# Side-chain replacements in a phosphatase minibinder

The target is a protein tyrosine phosphatase, an enzyme that removes phosphate from phosphotyrosine.

Target sequence: MKKILFVCHGNICRSPMAEFVMKDLSRKAGLEEALRIASAATSTEEIGNPVYPPARRKLAEHQISCAGKTARQLRREDYQEYDFLVGMDHANLCNMRRMLGGDPEGKLSLLLDHAGRSGEEIADPWYTGDFEETYRDVLAGCQGLLDQIQGTHHL

Starting binder, 93 residues: GSRRVARELLRAIERELRRAERGESDVEEQIAFLLEAAEEAGAYPGSKLLRQIEEKLREAAEYMEELRTERQKRGIFIRALRRLIRFVEEELR

This is the structural model for those sequences.
């Protein structure tokens, strides 16, 4: 069982998109029981709020439901609970490192690190207005992460 | 022209934000007022900025409609306006 936590600032756009895209990919790959997937925020601003409507609509266009998801804050206990803690941009990583007390086991990464686009960020679609671009980047990162998890099985 | 209209709209947004932060107001009435003002400003042809302001206010109104409590609605309103002010200030720089 691998446990994955996606993290962004508010947990209403990018990290919920990643959570539900990854859940969808996991289901299609027959890995639902092998992966535990969730998402959280580095801030308290949106706690309890649902996924932002344009992000929800973008997921729905791709036949992905996010029903029931509400924003929650990243907790210190998440570091020990999850195997991968994946941010969307460098500000996310900076805040995660502070909130988790460091990264001694090397669990932190950017989502696009997993798509062979190391160091690249996923822009906040609130500012860009481009939820399709965000979806494509999230999908690329999630697919890359899934491939990595599947490819690291020992012979 | 359109930059002056955007500055006038920005000042209205700032005033409504301060009212909401003090807790003295009905944020559903405030978002409706701002959206109407943005729609009037958006009639200014060729302004991408004015259309973006209207779009962001419409998205905020939609999000607020999905929330159950006045406190949640006020929180979204305040955060949306703070982000929008920053966005508009950057575009007008």
């Amino acid at each position: 069982m691998k446990k994955i936590l996606f993290v962004c600032h508010g947990n209403i756009c990018r990290s919920p998109m990643a959570e539900f895209v990854m859940k969808d990919l996991s289901r299609k790959a027959g890995l639902e029981e092998a992966l535990r997937i969730a998402s959280a925020a580095t801030s308290t601003e949106e706690i309890g709020n649902p996924v932002y409507p344009p992000a929800r609509r973008k997921l729905a266009e791709h036949q992905i439901s996010c029903a029931g998801k509400t924003a929650r804050q990243l907790r210190r206990e998440d570091y020990q609970e999850y195997d991968f803690l994946v941010g969307m941009d460098h500000a996310n990583l900076c805040n995660m490192r502070r909130m988790l007390g460091g990264d001694p086991e090397g669990k932190l990464s950017l989502l696009l690190d997993h798509a062979g686009r190391s160091g690249e960020e996923i822009a906040d679609p609130w500012y860009t207005g481009d939820f399709e671009e965000t979806y494509r980047d999230v999908l690329a990162g999630c697919q890359g992460l899934l491939d990595q998890i599947q490819g690291t099985h020992h012979l | 022209g359109s930059r002056r209209v955007a500055r006038e709209l920005l000042r209205a947004i700032e005033r409504e934000l301060r009212r909401a932060e003090r807790g003295e107001s009905d944020v559903e009435e405030q978002i409706a007022f701002l959206l109407e003002a943005a729609e009037e400003a958006g009639a200014y042809p060729g302004s991408k900025l004015l259309r973006q302001i209207e779009e962001k206010l419409r998205e905020a109104a939609e999000y607020m409609e999905e929330l159950r409590t006045e406190r949640q609605k006020r929180g979204i309103f305040i955060r949306a306006l703070r982000r929008l002010i920053r966005f508009v200030e950057e575009e007008l720089r």

The target's site includes an acidic loop bearing Glu45 and Glu46, a stretch from Asn49 to Pro54, the basic Arg56 and Arg57, and the aromatic Trp126 and Tyr127. The binder faces it with helices 3 and 4 and the loop between them.

Nothing here is measured: all structures and binding effects are model predictions. Each design makes one replacement in the baseline, the best binder so far.

## Design 1: E62Y

Problem: Does E62Y improve predicted binding?

Solution: No, it is a regression. In helix 3, Glu62 rests against target Pro53 and forms a salt bridge with target Arg57. Tyrosine keeps neither contact. Binder Glu59 pairs with Arg57 instead, losing its hydrogen bond to target Tyr52, and gains elsewhere apparently fail to compensate.

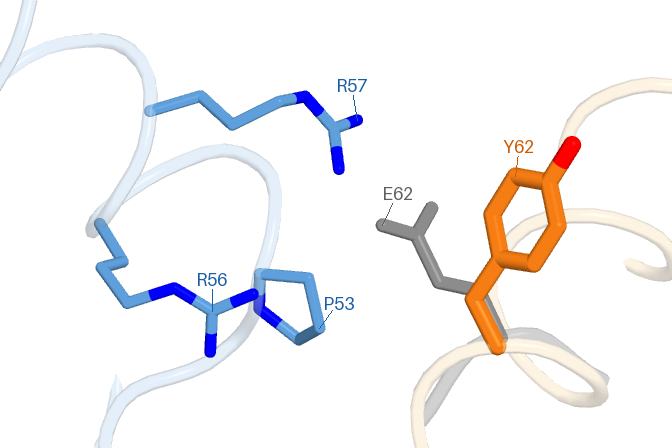
E62Y beside target Pro53, Arg56 and Arg57, with the old side chain gray, the new one orange and target residues blue. Throughout, dashed lines are the polar contacts of just the one model drawn; the text goes by what most predictions agree on, which may be fewer bonds.

## Design 2: E62S

Problem: True or false: compared with the baseline, E62S changes predicted binding very little.

Solution: False; it deteriorates sharply. Serine only grazes target Pro53 and Arg57. Short and uncharged, it seems to lack both the reach and the attraction that suit glutamate to this basic patch.

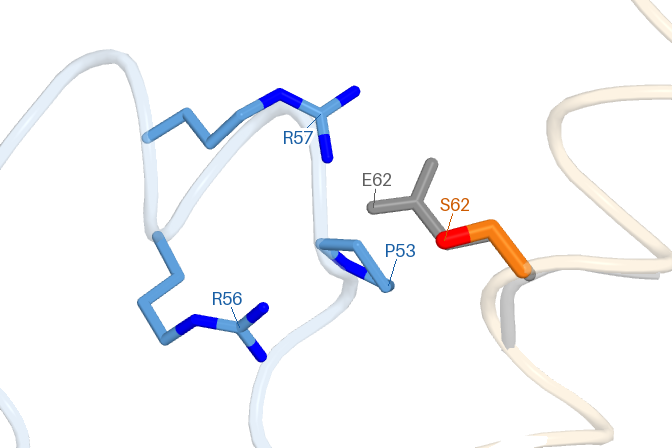
E62S with target Pro53, Arg56 and Arg57.

## Design 3: L67F

Problem: Does L67F leave modelled binding better or worse than the baseline?

Solution: Worse. Leu67, in the connecting loop, lies against target Pro50. Phenylalanine keeps that contact and adds target Asn49, while binder Phe87 reaches target Trp126. These added contacts do not explain the decline.

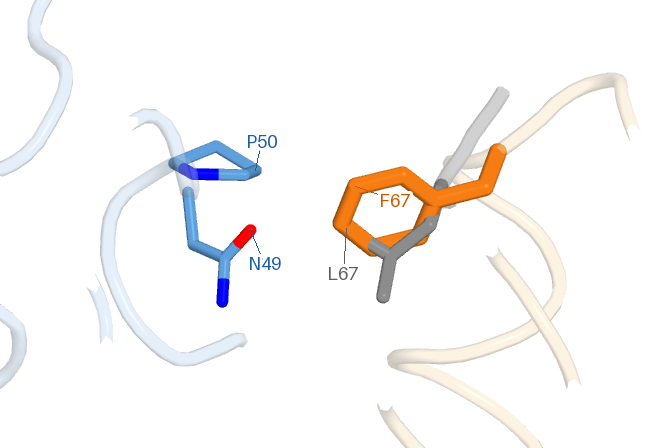
L67F with target Asn49 and Pro50.

## Design 4: R83L

Problem: Could you say whether R83L improves predicted affinity?

Solution: No, it holds steady. Arg83, in helix 4, pairs with target Glu45 and leans on target Trp126. Leucine keeps only the tryptophan contact, suggesting that nonpolar packing can suffice here.

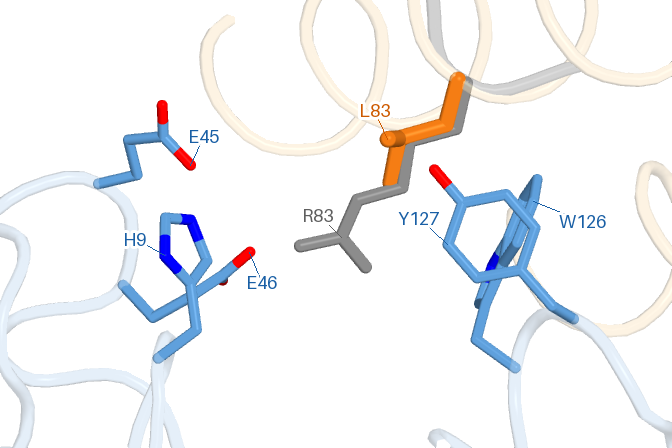
R83L with target Glu45, Glu46, Trp126 and Tyr127.

## Design 5: I76Q

Problem: Is the I76Q variant an improvement in computed binding?

Solution: Yes, and it becomes the baseline. Ile76, in helix 4, brushes target Glu46 and Asn49; glutamine brushes only Glu46. Binder Phe87 gains contact with target Trp126, while binder Arg83 loses its bridge to target Glu45. The contacts offer no clear explanation, though an amide may suit these polar surroundings better than a hydrocarbon.

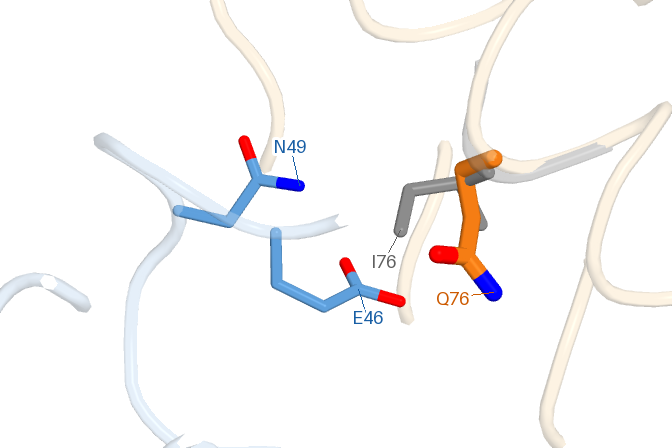
I76Q with target Glu46 and Asn49.

## Design 6: E59Y

Problem: True or false: E59Y makes little difference to predicted binding.

Solution: False; it improves, and Tyr59 joins Gln76 in the baseline. Glu59, in helix 3, hydrogen-bonds to target Tyr52 and packs against both Tyr52 and Pro54. Tyrosine drops the bond but keeps the packing, perhaps fitting those two rings better. Binder Lys56 also gains a hydrogen bond to the backbone of target Tyr127, while binder Phe87 leaves target Trp126.

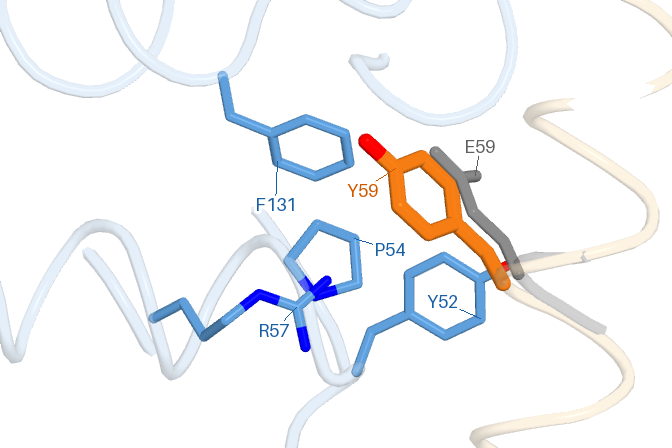
E59Y with target Tyr52, Pro54, Arg57 and Phe131.

## Design 7: F87Q

Problem: Is the binder expected to bind better or worse with F87Q?

Solution: Worse. Phe87, in helix 4, packs against target Tyr127. Glutamine hydrogen-bonds to that residue's backbone instead, and binder Lys56 loses its own bond there. One backbone bond thus replaces another, and the lost aromatic packing probably accounts for the cost.

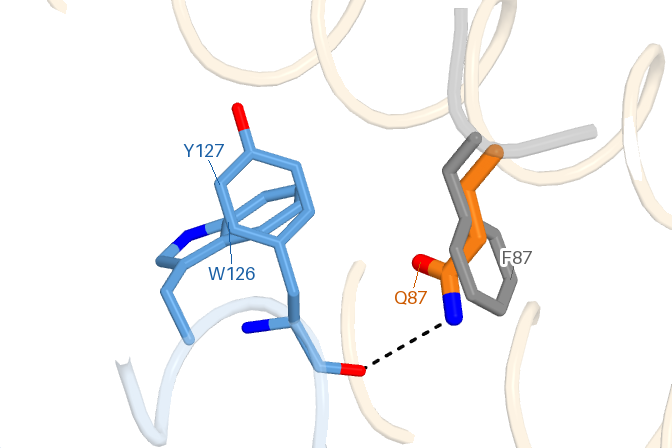
F87Q with target Trp126 and Tyr127.

## Design 8: A37V

Problem: Would you expect A37V to raise affinity?

Solution: No, predicted affinity is steady. Position 37 lies in helix 2, where neither alanine nor valine makes lasting contact with the target. Binder Gln72 loses its hydrogen bond to target Asn49 without evident penalty.

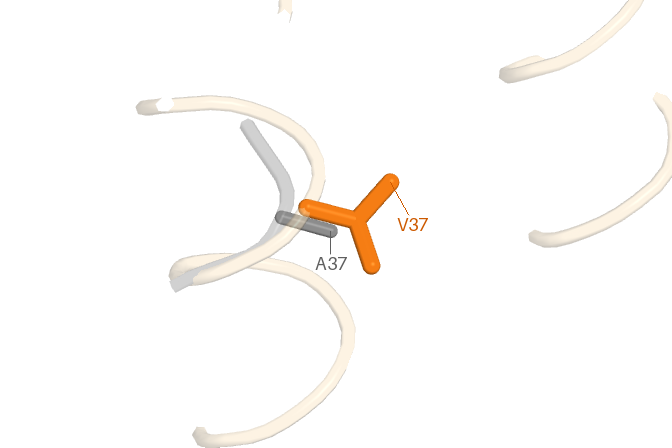
A37V, with no target residue close enough to be drawn.

## Design 9: Y59D

Problem: Does Y59D represent an improvement in modelled binding?

Solution: No; it is neither better nor worse, so tyrosine stays. Aspartate retains the contacts with target Tyr52 and Pro54 and adds a salt bridge to target Arg57. Binder Glu62 gains a bridge to target Arg56, and binder Leu84 meets target Trp126. These gains may offset losing the ring, although the contacts leave unclear why the original glutamate, also acidic, trails tyrosine.

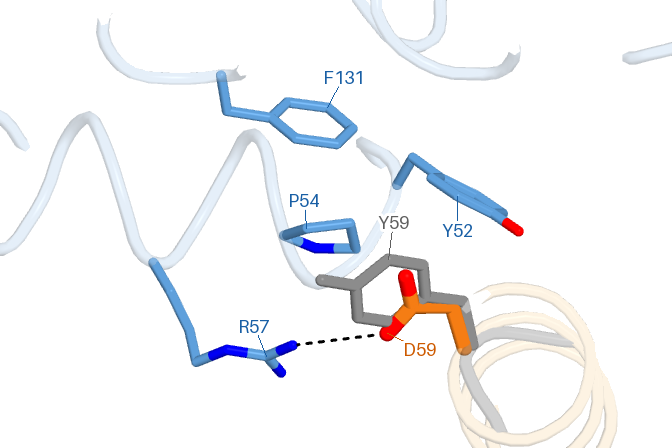
Y59D with target Tyr52, Pro54, Arg57 and Phe131.

## Design 10: Q72R

Problem: True or false: Q72R barely changes computed binding.

Solution: True. Gln72, in helix 4, hydrogen-bonds to target Asn49. Arginine preserves that bond, adds another to the backbone of target Ile47 and touches target Gly48. Extra contacts along this loop appear to bring no net benefit, and glutamine stays.

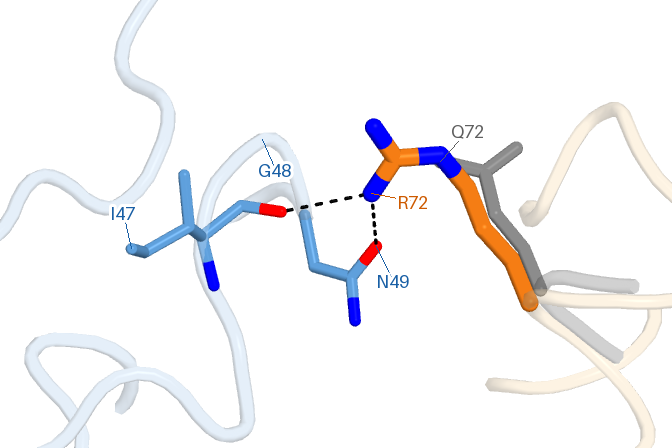
Q72R with target Ile47, Gly48 and Asn49.

## Design 11: R86K

Problem: Does R86K leave predicted binding stronger or weaker?

Solution: Neither; it looks about equal. Arg86, in helix 4, only skims target Tyr127, so little seems at stake when lysine makes no lasting contact. The bond from binder Gln72 to target Asn49 again disappears at no apparent cost.

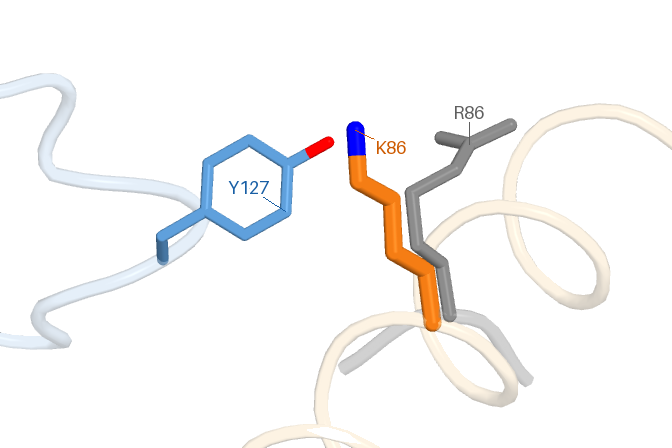
R86K with target Tyr127.

## Design 12: L67P

Problem: Can you tell whether L67P improves modelled affinity?

Solution: No, affinity is predicted to drop steeply. In this baseline, Leu67 rests on target Asn49; proline loses steady contact altogether. Despite some new contacts, helix 3 suffers: Lys56 loses its bond to target Tyr127, Glu62 its packing on target Pro53, and Tyr63 its contact with target Ile12. Proline's restricted backbone may reshape the loop and shift the adjoining helix.

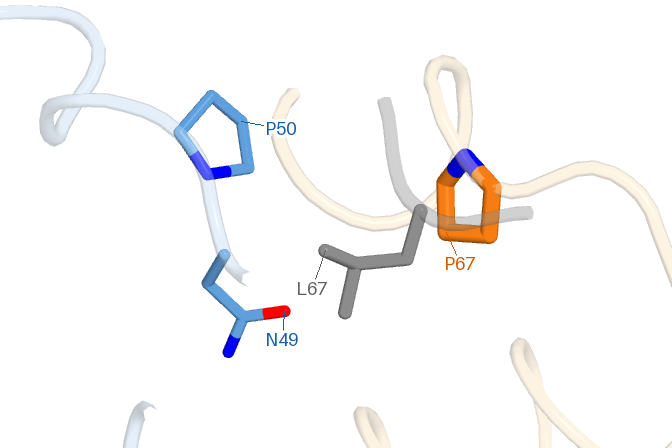
L67P with target Asn49 and Pro50.

## Design 13: E62I

Problem: Does the E62I variant improve computed binding?

Solution: No, it regresses. Isoleucine keeps glutamate's packing against target Pro53 but cannot form the salt bridge with target Arg57. Tyrosine, serine and isoleucine all lose that bridge and all fare worse, pointing to the negative charge as important.

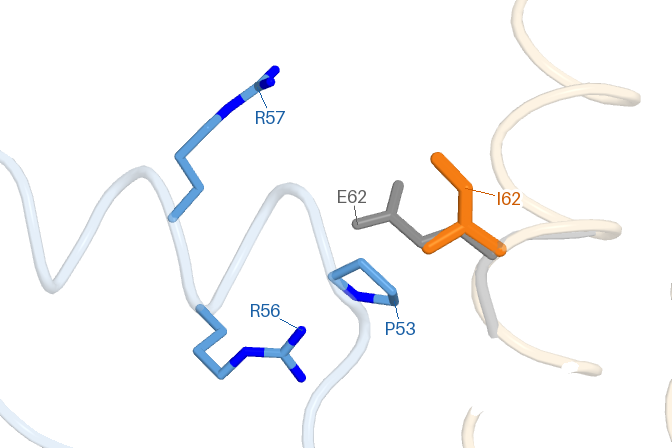
E62I with target Pro53, Arg56 and Arg57.

## Design 14: Q76E

Problem: True or false: predicted binding with Q76E stays close to the baseline.

Solution: True. Where glutamine lightly touches target Glu46, glutamate brings a like charge close to it. Repulsion would be a reasonable guess, but no penalty emerges, perhaps because water screens this loose contact.

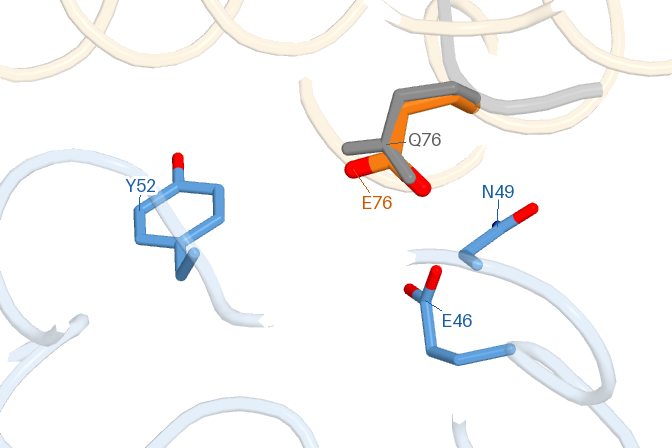
Q76E with target Glu46, Asn49 and Tyr52.

## Design 15: Q76T

Problem: Is modelled binding better or worse with Q76T?

Solution: Neither, and Gln76 remains. Threonine trades a glancing contact with target Glu46 for one with target Asn49. Three polar residues perform similarly here, suggesting that polarity matters more than any particular contact.

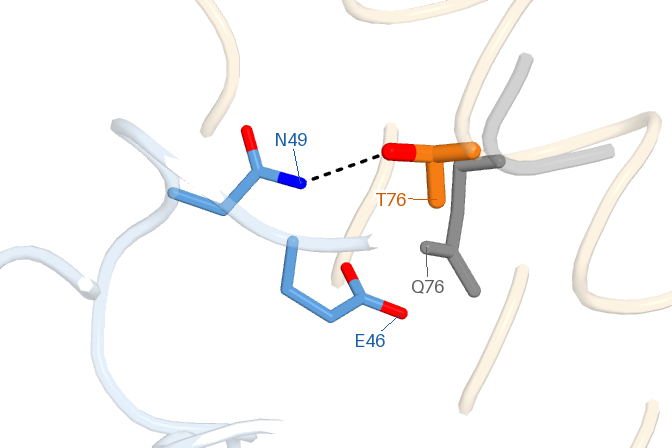
Q76T with target Glu46 and Asn49.

## Design 16: R79Q

Problem: Could you say whether R79Q raises computed affinity?

Solution: No, it is steady. Arg79, in helix 4, packs against target Glu45, hydrogen-bonds to its backbone and forms a salt bridge with target Glu46. Glutamine keeps only the packing, and binder Gln72 loses its bond to target Asn49. Arginine's polar contacts may barely repay the cost of shedding water.

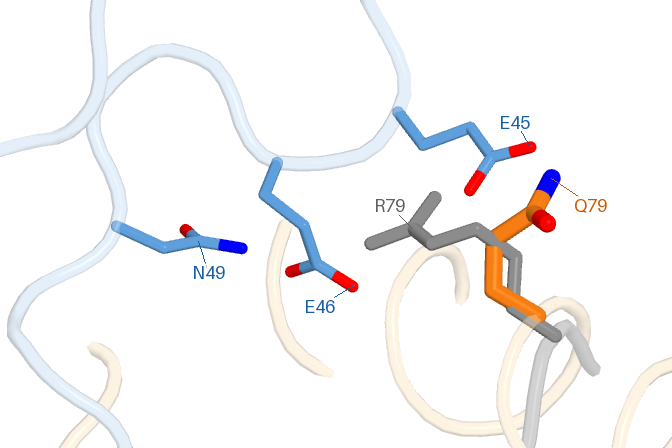
R79Q with target Glu45, Glu46 and Asn49.

## Design 17: R79I

Problem: Does R79I represent an improvement in predicted binding?

Solution: Yes, and Ile79 enters the baseline. Isoleucine also gives up arginine's hydrogen bond and salt bridge while still packing against target Glu45. Binder Gln76 now hydrogen-bonds to target Glu46 and binder Tyr63 reaches target Asn49, while binder Gln72 loses its bond to Asn49. Since glutamine brings no gain, removing the charge seems insufficient. A compact hydrophobic side chain may fit better against the carbons of Glu45 and leave Glu46 available to Gln76.

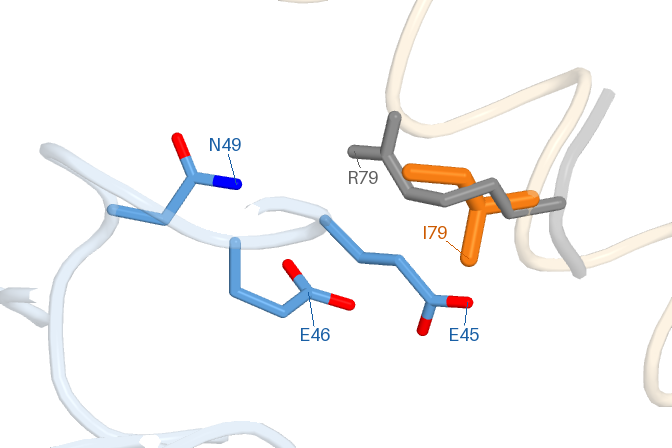
R79I with target Glu45, Glu46 and Asn49.

## Design 18: R83K

Problem: True or false: R83K has little effect on modelled binding.

Solution: True, so arginine stays. Arg83 now bridges to target Glu45 and Glu46 and lies against target Trp126 and Tyr127. Lysine keeps all but the Glu46 bridge, while binder Tyr63 loses contact with target Asn49. As with leucine, preserved packing on the aromatic patch may explain the tolerance.

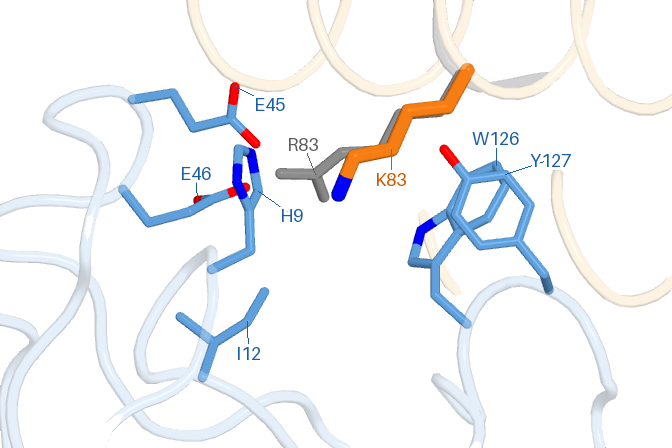
R83K with target Glu45, Glu46, Trp126 and Tyr127.

## What the target favors

The best binder is design 17, carrying E59Y, I76Q and R79I. It is predicted to bind far better than the starting binder, with a confidently modelled interface.

Final sequence: GSRRVARELLRAIERELRRAERGESDVEEQIAFLLEAAEEAGAYPGSKLLRQIEEKLRYAAEYMEELRTERQKRGQFIIALRRLIRFVEEELR

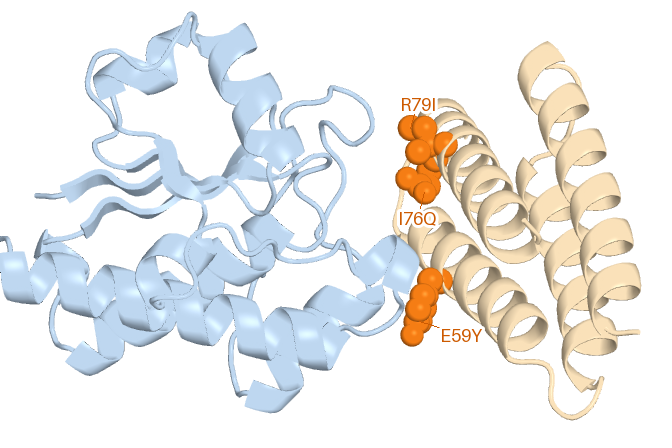
The final complex, with the target pale blue, the binder pale orange and side chains that differ from the start as orange spheres.

In helix 3, the predictions favor glutamate at 62, facing target Arg57, and tyrosine or aspartate at 59, against target Tyr52 and Pro54. Three other residues contribute contacts but are never replaced, so their importance is untested. Lys56 meets target Trp126 and Tyr127, Tyr63 spans target Ile12, Asn49, Pro50, Tyr52 and Pro53, and Glu66 pairs with target Arg56.

The connecting loop does best with leucine at 67. In helix 4, the predictions favor a polar residue at 76, isoleucine at 79 against target Glu45, and phenylalanine at 87 against target Tyr127. Position 83 accepts arginine, lysine or leucine, all of which reach target Trp126, while 37, 72 and 86 tolerate the replacements tried.

The predictions argue against removing the charge at 62, placing phenylalanine or especially proline at 67, and trading the ring at 87 for an amide. Salt bridges appear to differ in value: the one from position 62 to the target's basic patch is worth protecting, whereas those from 79 and 83 to its acidic loop can each be spared.